# A nanobody on a helical surface of bacterial cysteine methyltransferase

The nanobody covers a mostly helical patch of a bacterial cysteine methyltransferase. The patch mixes aromatic rings, from tryptophan, tyrosine and phenylalanine, with polar side chains such as arginine and glutamine. Every structure and binding effect described here is computed, and none is measured.

Target sequence: MKEPNERYRNFFHDVYEVVRLIPPGRVSTYGAIAGYLGSRQGARTVGWAMQAAHALSGPEYVPCHRVINRLGVLTGKQFFGSPTAMQEALEAEGVPIIDDQVQDFAQRFWDPSTELQA

Starting nanobody: QVQLVESGGGSVQAGGSLRLSCAASGVVSSIDFMGWFRQAPGKQREFVAAINLGYGTTYYADSVKGRFTITRDNAKNTMYLQMDSLKPEDTAVYYCNADVLTSTGPMIFYWGQGTQVTVSS

Predicted structure:
């Protein structure tokens, strides 16, 4: 049984670890990550973790551009260095974006609950 | 809807302390998280600290952990950032930020206008 305080203390770092495992060219969602980690605080807390992570670099880098909302929309783009930076990062990995929305979302969706289950 | 006003910024010598305040007004009952970001000239805005208003859980950037403390006074709808052991690299405009809980809406963040913190060596 997890201790409640330990779970909350480590949650941002747990999110970082999951997001680092998303392959280039794939995307996941705030809700899917929250569900995998068992967060009672849900997708919004994952969103705050992404805001905290976007400036991390080097060995601490987190590919925040690979995390989008459940409709495939780049709602996190405001926290990147320019209005188009999140889109450009995804397009560089072969993920097509139209009107802030990932195209072919079903094919590109990476669900940690299925991808990381052993 | 929600307005955020920062105060408490200023100039201080390295090793000193400052306390920032962020007063929230408007539809404050819908705020789920509050936090602080900072931006130095020519740099990306970076996360500093956040607090979940329901559970009271706090989160800190590694660069400020152990030196900064975020707290909230629910009676005044005010969030505080106590900044101790300040370093020149903490020099930035500090922005208060809030996330509003909606049933189905996107994450919508409200921002204050910022307060300048300058730490001289």
């Amino acid at each position: 049984m997890k201790e409640p305080n330990e779970r909350y203390r480590n949650f941002f770092h747990d999110v970082y670890e999951v997001v680092r495992l998303i392959p280039p060219g794939r995307v996941s969602t705030y809700g899917a990550i929250a569900g995998y980690l068992g967060s009672r605080q849900g997708a919004r807390t994952v969103g705050w973790a992404m805001q905290a992570a976007h400036a991390l670099s080097g060995p601490e880098y987190v590919p925040c551009h690979r995390v989008i909302n459940r409709l495939g929309v780049l709602t996190g783009k405001q926290f990147f260095g320019s209005p188009t930076a999140m889109q450009e990062a995804l397009e560089a990995e072969g993920v097509p974006i139209i009107d802030d929305q990932v195209q072919d979302f079903a094919q590109r969706f990476w669900d940690p609950s299925t991808e990381l289950q052993a | 809807q929600v307005q955020l006003v920062e105060s408490g910024g200023g100039s201080v010598q390295a090793g000193g302390s400052l306390r920032l305040s962020c007063a929230a007004s408007g539809v404050v009952s819908s705020i789920d998280f509050m936090g602080w970001f900072r931006q130095a000239p020519g740099k990306q805005r970076e996360f500093v600290a956040a607090i979940n208003l329901g559970y009271g859980t706090t989160y800190y950037a590694d660069s400020v952990k152990g030196r900064f403390t975020i707290t909230r006074d629910n009676a005044k709808n005010t969030m505080y950032l106590q900044m101790d052991s300040l370093k020149p690299e903490d020099t930035a405009v500090y922005y208060c930020n809030a996330d509003v809980l909606t049933s189905t809406g996107p994450m919508i963040f409200y921002w204050g206008q910022g307060t300048q913190v300058t730490v001289s060596s």

Numbering runs sequentially along each chain, without an antibody scheme. Each step alters the working design, the best nanobody so far, and is compared with it.

## The CDR3 and CDR1 faces

What F109→Y is predicted to do to binding is weaken it. In CDR3, F109 lies against target W48, Q51 and F79. Tyrosine adds only a hydroxyl, which may be hard to accommodate there, though the variant has no reliable pose to confirm this. The starting design stays.

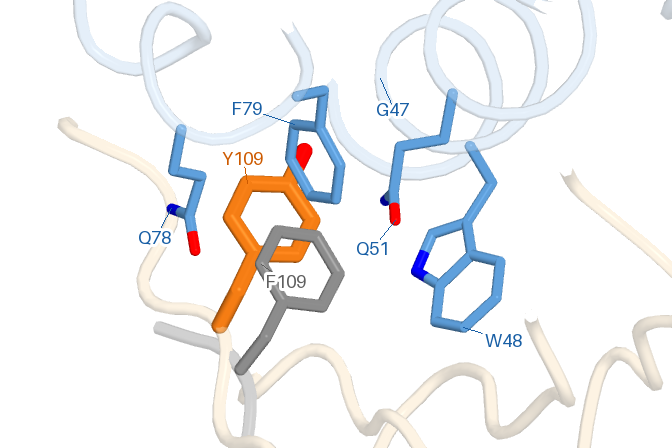
F109→Y beside target W48, Q51 and F79, with the old side chain gray, the new one orange and target residues blue. Each close-up shows one of several predicted models, with close polar atoms joined by dashes; the discussion ignores those that don't recur across predictions.

The predicted outcome of F33→I + Y59→D + P106→N + F109→V for engagement of the target is a large loss. Three binder rings disappear: F33 from target T45 and W48, Y59 from target F12, and F109 from its site beside target F79. Lost packing is a plausible cause, but the variant cannot be placed confidently and is dropped.

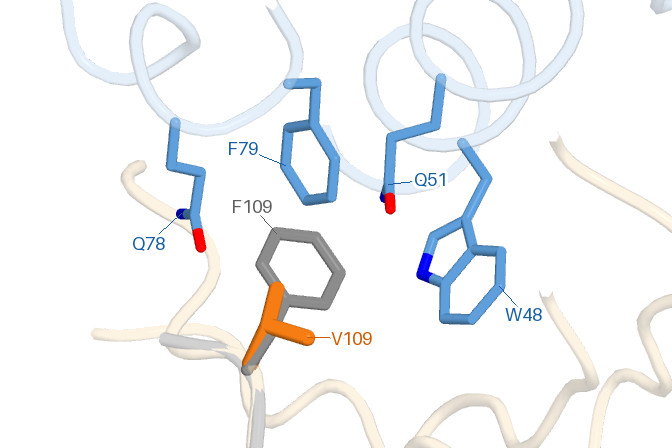
F109→V laid onto the earlier pose, near target W48, Q51 and F79.

For F33→M + V100→I, the computed binding outcome against the working design is a gain. In CDR1, M33 keeps the packing on target T45 and W48, while I100 in CDR3 keeps a backbone hydrogen bond to target R44. Binder N97 gains a hydrogen bond to target Q51, and binder D99 loses its salt bridge to R44. Flexible methionine may settle better than a rigid ring, but neither change is tested alone. Both carry forward.

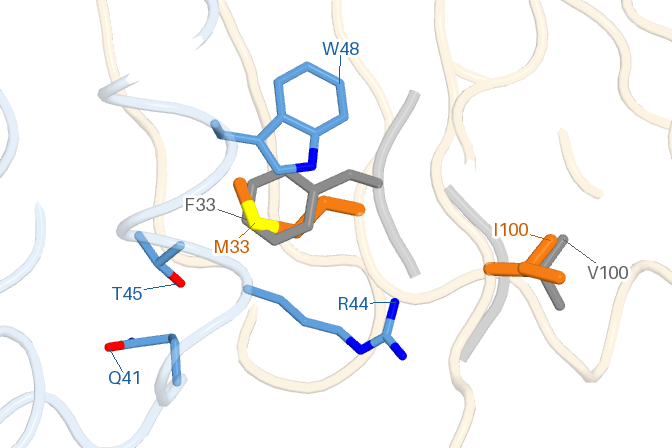
F33→M + V100→I with target R44, T45 and W48.

## CDR2 and the surroundings of target W48

G56→N + Y59→I + N97→Y + D99→N is expected to weaken binding greatly. In the working design, Y59 of CDR2 rests on target F11, F12 and T45, while binder N97 and D99 meet target W48. Shrinking the first contact or crowding the others could explain the loss, but no dependable pose emerges. The set is discarded.

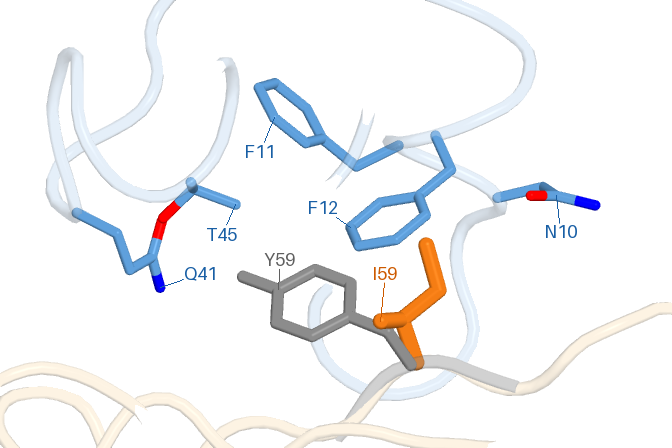
Y59→I laid onto the earlier pose, near target F11, F12 and T45.

The modelled outcome of G35→N + L101→G + P106→W + F109→V is a large loss of engagement. Glycine removes the leucine side chain that lies along target R44, and valine offers target W48 and F79 much less surface than phenylalanine. The other changes add bulk near target W48 and T75. The new arrangement is uncertain, and nothing is kept.

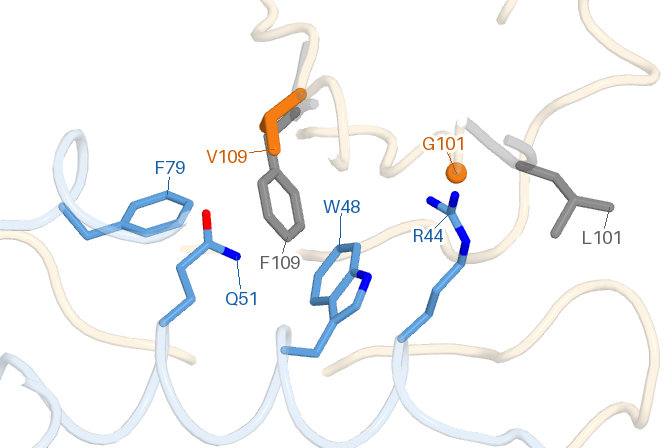
F109→V + L101→G laid onto the earlier pose, with target R44, W48 and F79.

For T57→A, predicted binding is about level with the working design. In CDR2, T57 hydrogen-bonds to target Q41, whereas alanine makes no lasting contact. The bond apparently adds little, perhaps because water can serve both partners equally well. T57 stays.

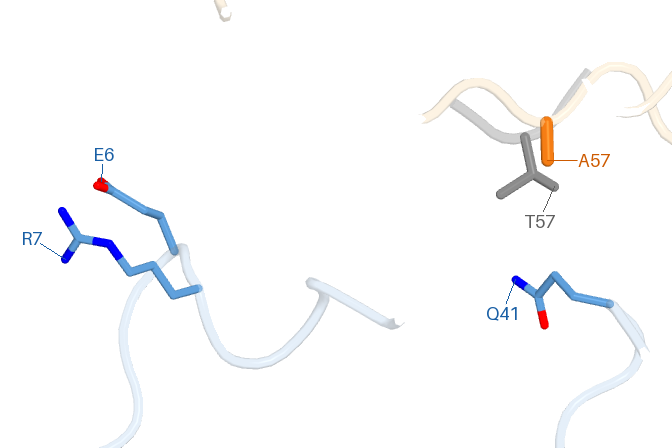
T57→A near target E6, R7 and Q41.

What D32→K + M33→E + G35→I + N97→R does to predicted binding is weaken it sharply. Binder D32 lies against target R44, where lysine could be repelled. Binder M33 and N97 both touch target W48, so their replacements may bury charges against its ring. Without a trustworthy pose these remain inferences, and the variant is set aside.

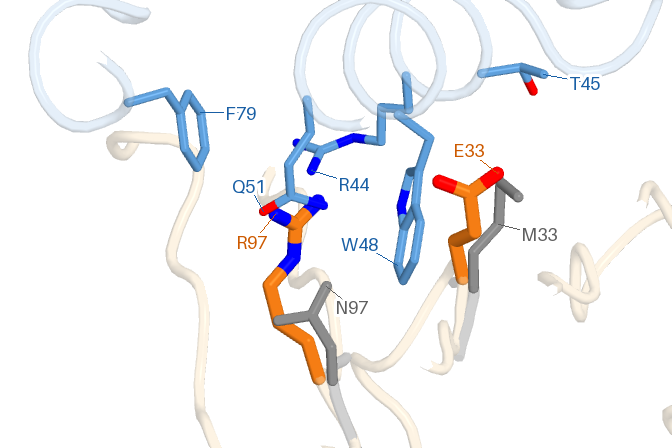
N97→R + M33→E laid onto the earlier pose, with target T45, W48 and Q51.

## The helix bearing target R44

The computed outcome of M107→Q for engagement is an improvement. In CDR3, M107 packs against target R44 and G47. Glutamine still touches R44 and adds a hydrogen bond to its backbone, while binder Y59 gains one to target Q41. Similar reach with a polar tip seems to suit this site, and Q107 joins the working design.

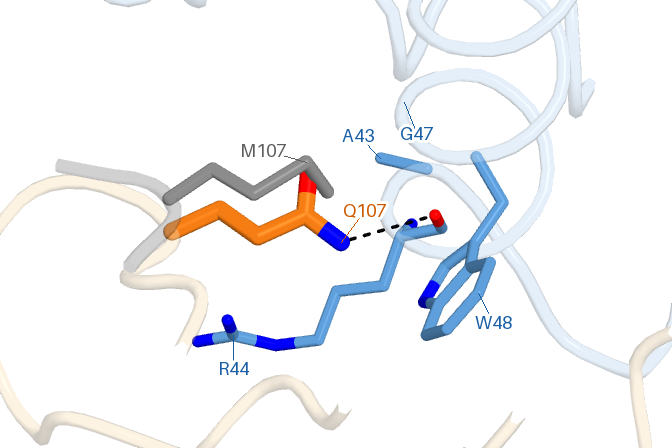
M107→Q beside target R44, G47 and W48.

With L101→I, the predicted binding outcome relative to the working design is a wash. Both CDR3 side chains rest on target R44, suggesting that the arginine accepts either branching pattern of a hydrophobic neighbour. L101 remains.

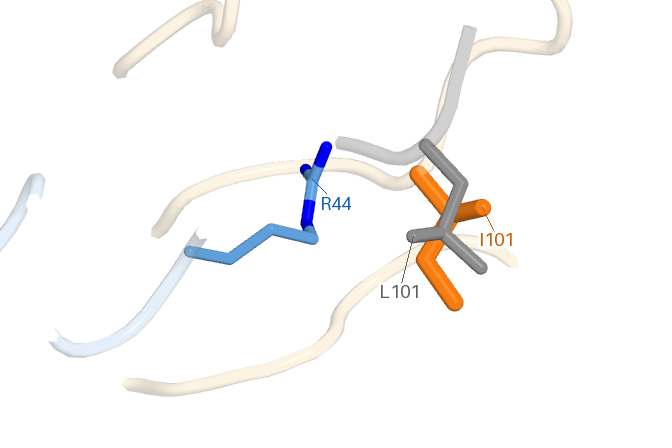
L101→I beside target R44.

M33→Y is predicted to weaken binding severely. Methionine fits against target T45 and W48, while the tyrosine variant has no reliable placement. Phenylalanine occupies this site in the starting design, so a ring alone is unlikely to be the problem. The added hydroxyl may lack room or a partner. M33 stays.

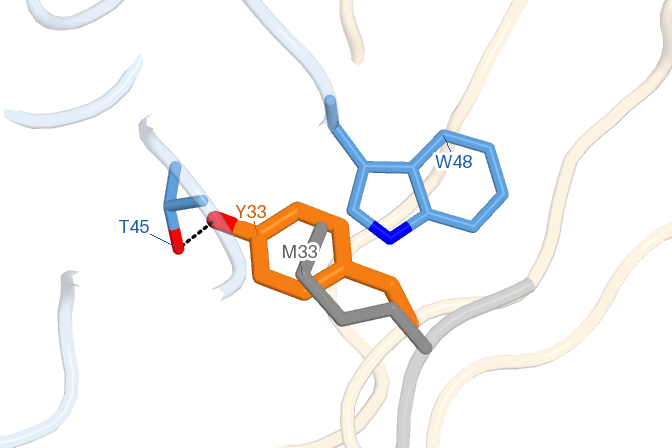
M33→Y beside target T45 and W48.

The expected outcome of D32→L + Y55→F + N97→L + I100→V for engagement is a loss. Binder L97 still meets target W48 but cannot make asparagine's hydrogen bond to target Q51. At target R44, the binder gains L32 packing and a D99 salt bridge but loses a backbone hydrogen bond from T102. Binder position 55 only grazes target R40 either way. The missing bonds may outweigh the gains, and the set is dropped.

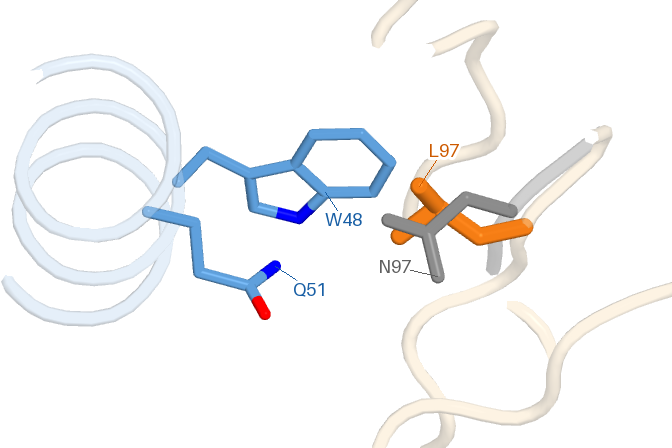
N97→L beside target W48 and Q51.

## The aromatic flanks

For T102→I + F109→N, the modelled result against the working design is a large loss of binding. Binder I102 preserves the backbone bond to target R44, but N109 gives up the packing on target W48, Q51 and F79 and merely brushes target Q78. Binder N97 and Q107 also lose their hydrogen bonds, and P106 its packing on target T75. The missing ring is the likelier cause, although it is not isolated. Neither change is kept.

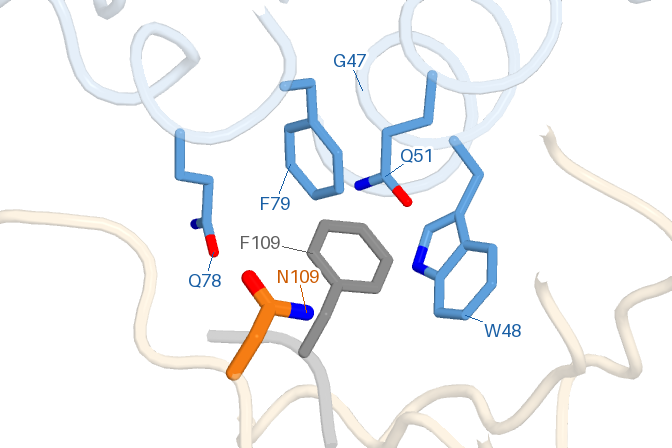
F109→N among target W48, Q51, Q78 and F79.

What Y59→R does to computed binding is weaken it greatly. The tyrosine covers target F11, F12 and T45 and hydrogen-bonds to target Q41. Arginine can donate hydrogen bonds, but its flexible, charged side chain probably replaces that ring poorly. No convincing pose results, and Y59 stays.

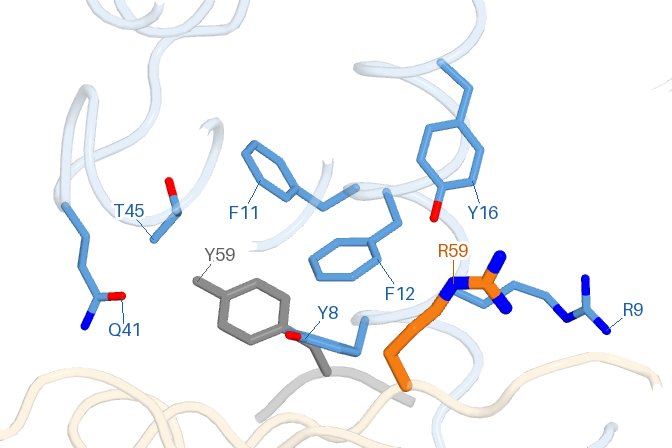
Y59→R near target F11, F12, Q41 and T45.

## CDR3 from target R44 to F79

The predicted outcome of Q107→N for engagement is a large loss. Asparagine carries the same amide on a chain one carbon shorter. The bond to the backbone of target R44 gives way to a backbone hydrogen bond with target Q78, and binder M33, N97 and P106 lose contacts, although binder D32 gains a salt bridge to R44. Since methionine also serves here, reach appears to matter more than the amide itself. Q107 is retained.

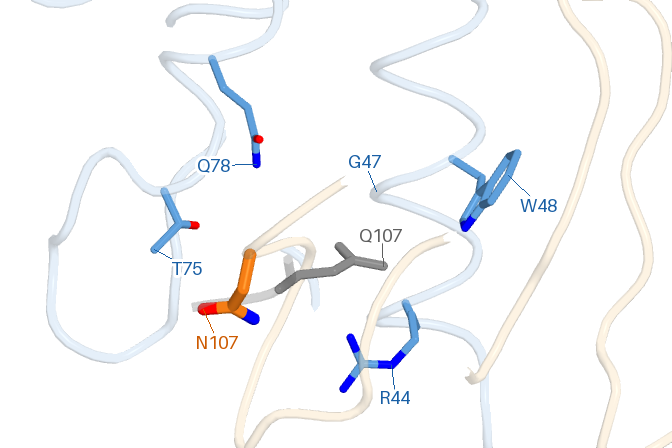
Q107→N with target R44, G47 and Q78.

For D99→N + L101→R, expected binding falls far below that of the working design. Binder D99 packs against and hydrogen-bonds to target W48, and binder L101 lies on target R44. Removing a negative charge while adding a positive one near that arginine could cause repulsion, but the pose is too uncertain to tell. Both changes are discarded.

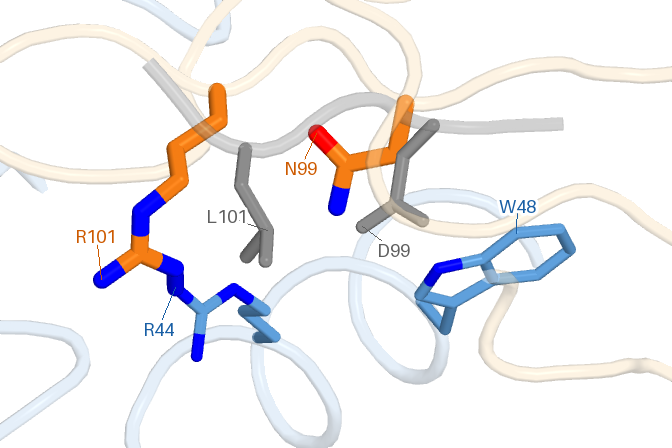
D99→N + L101→R beside target R44 and W48.

What D99→S does to predicted binding is leave it about as it is. Serine preserves the packing and the hydrogen bond to target W48, while binder D32 gains a salt bridge to target R44. A small hydrogen-bonding group may therefore suffice at binder position 99, at least with another acid nearby. D99 stays.

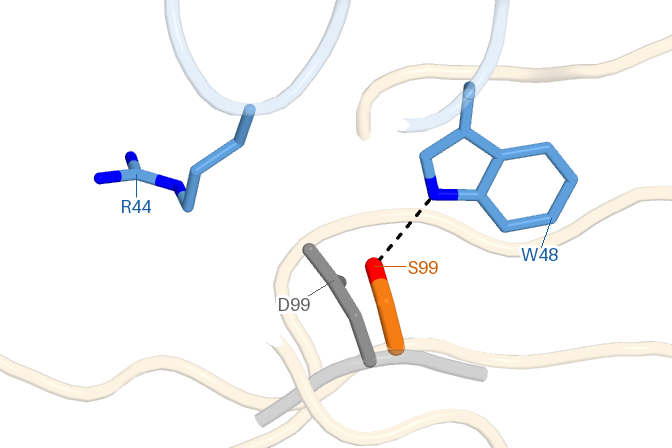
D99→S beside target R44 and W48.

The modelled outcome of V28→T + D32→G + L101→I + P106→I for engagement is an improvement. Binder T28 has no steady contact, G32 only skims target R44, I101 packs on R44 as leucine does, and I106 touches target T75 more lightly than proline. Elsewhere, binder M33 and D99 gain packing on R44 and the D99 salt bridge returns, while binder T102 loses its bond to R44 and Q107 its packing there. These contacts do not clearly explain the gain, and L101→I alone makes little difference. All four changes carry forward.

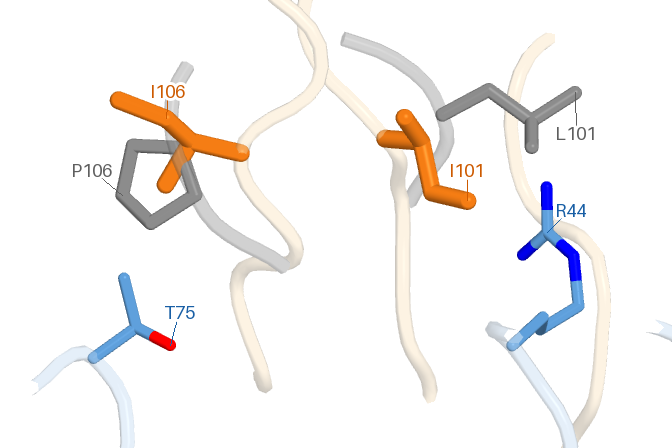
L101→I + P106→I with target R44 and T75.

For M34→D + F109→H, the computed binding outcome against the working design is a large loss. Histidine offers target W48, Q51 and F79 a smaller, more polar ring. Binder M34 hardly reaches W48, but this position usually points into a nanobody's core, where aspartate could disturb the fold. Either change may be responsible. The variant has no reliable pose and is dropped.

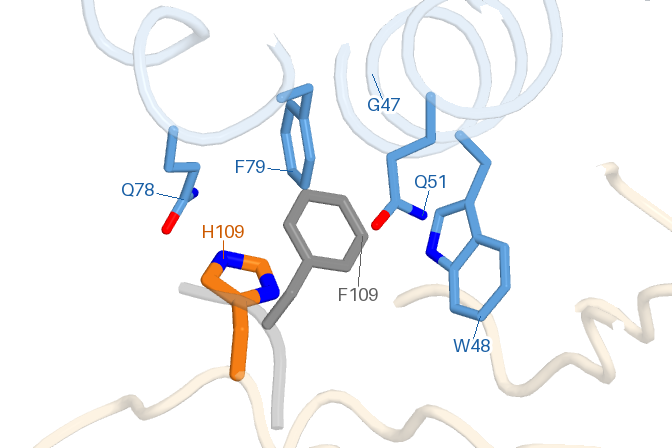
F109→H laid onto the earlier pose, near target W48, Q51 and F79.

## The whole interface

The best design carries V28→T + D32→G + F33→M + V100→I + L101→I + P106→I + M107→Q. It is predicted to bind far better than the start, with a confidently modelled interface.

Final nanobody: QVQLVESGGGSVQAGGSLRLSCAASGVTSSIGMMGWFRQAPGKQREFVAAINLGYGTTYYADSVKGRFTITRDNAKNTMYLQMDSLKPEDTAVYYCNADIITSTGIQIFYWGQGTQVTVSS

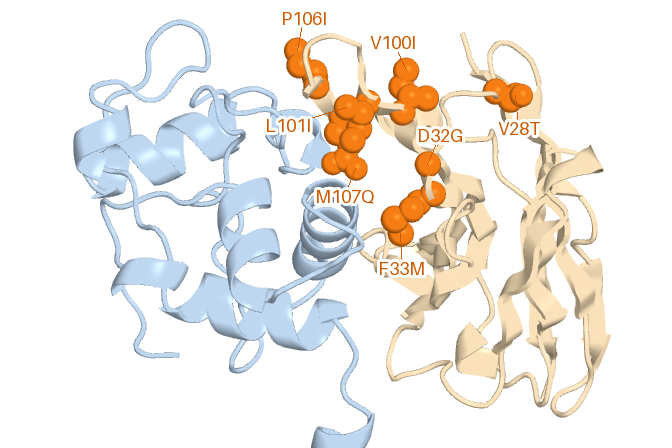
The final complex, with the target pale blue, the binder pale orange and side chains that differ from the start as orange spheres.

The predictions favor a binder that surrounds target W48 and keeps an aromatic ring on each flank: phenylalanine at 109 against target Q51 and F79, and tyrosine at 59 against target F12. Near W48, the favored binder has methionine at 33, asparagine at 97 to bond with Q51, and a small hydrogen-bonding residue, aspartate or serine, at 99. Binder F37, F47, A50 and W111 complete the packing, and D62 bonds to target H13, though none of these is varied.

Along target R44, the predictions favor leucine or isoleucine at binder position 101 and glutamine at 107, long enough to reach the target backbone. The hydrogen bond from binder T57 appears dispensable. They disfavor tyrosine at binder positions 33 and 109, arginine at 59, the shorter asparagine at 107, and combinations that strip away the flanking rings or bring positive charge close to target R44.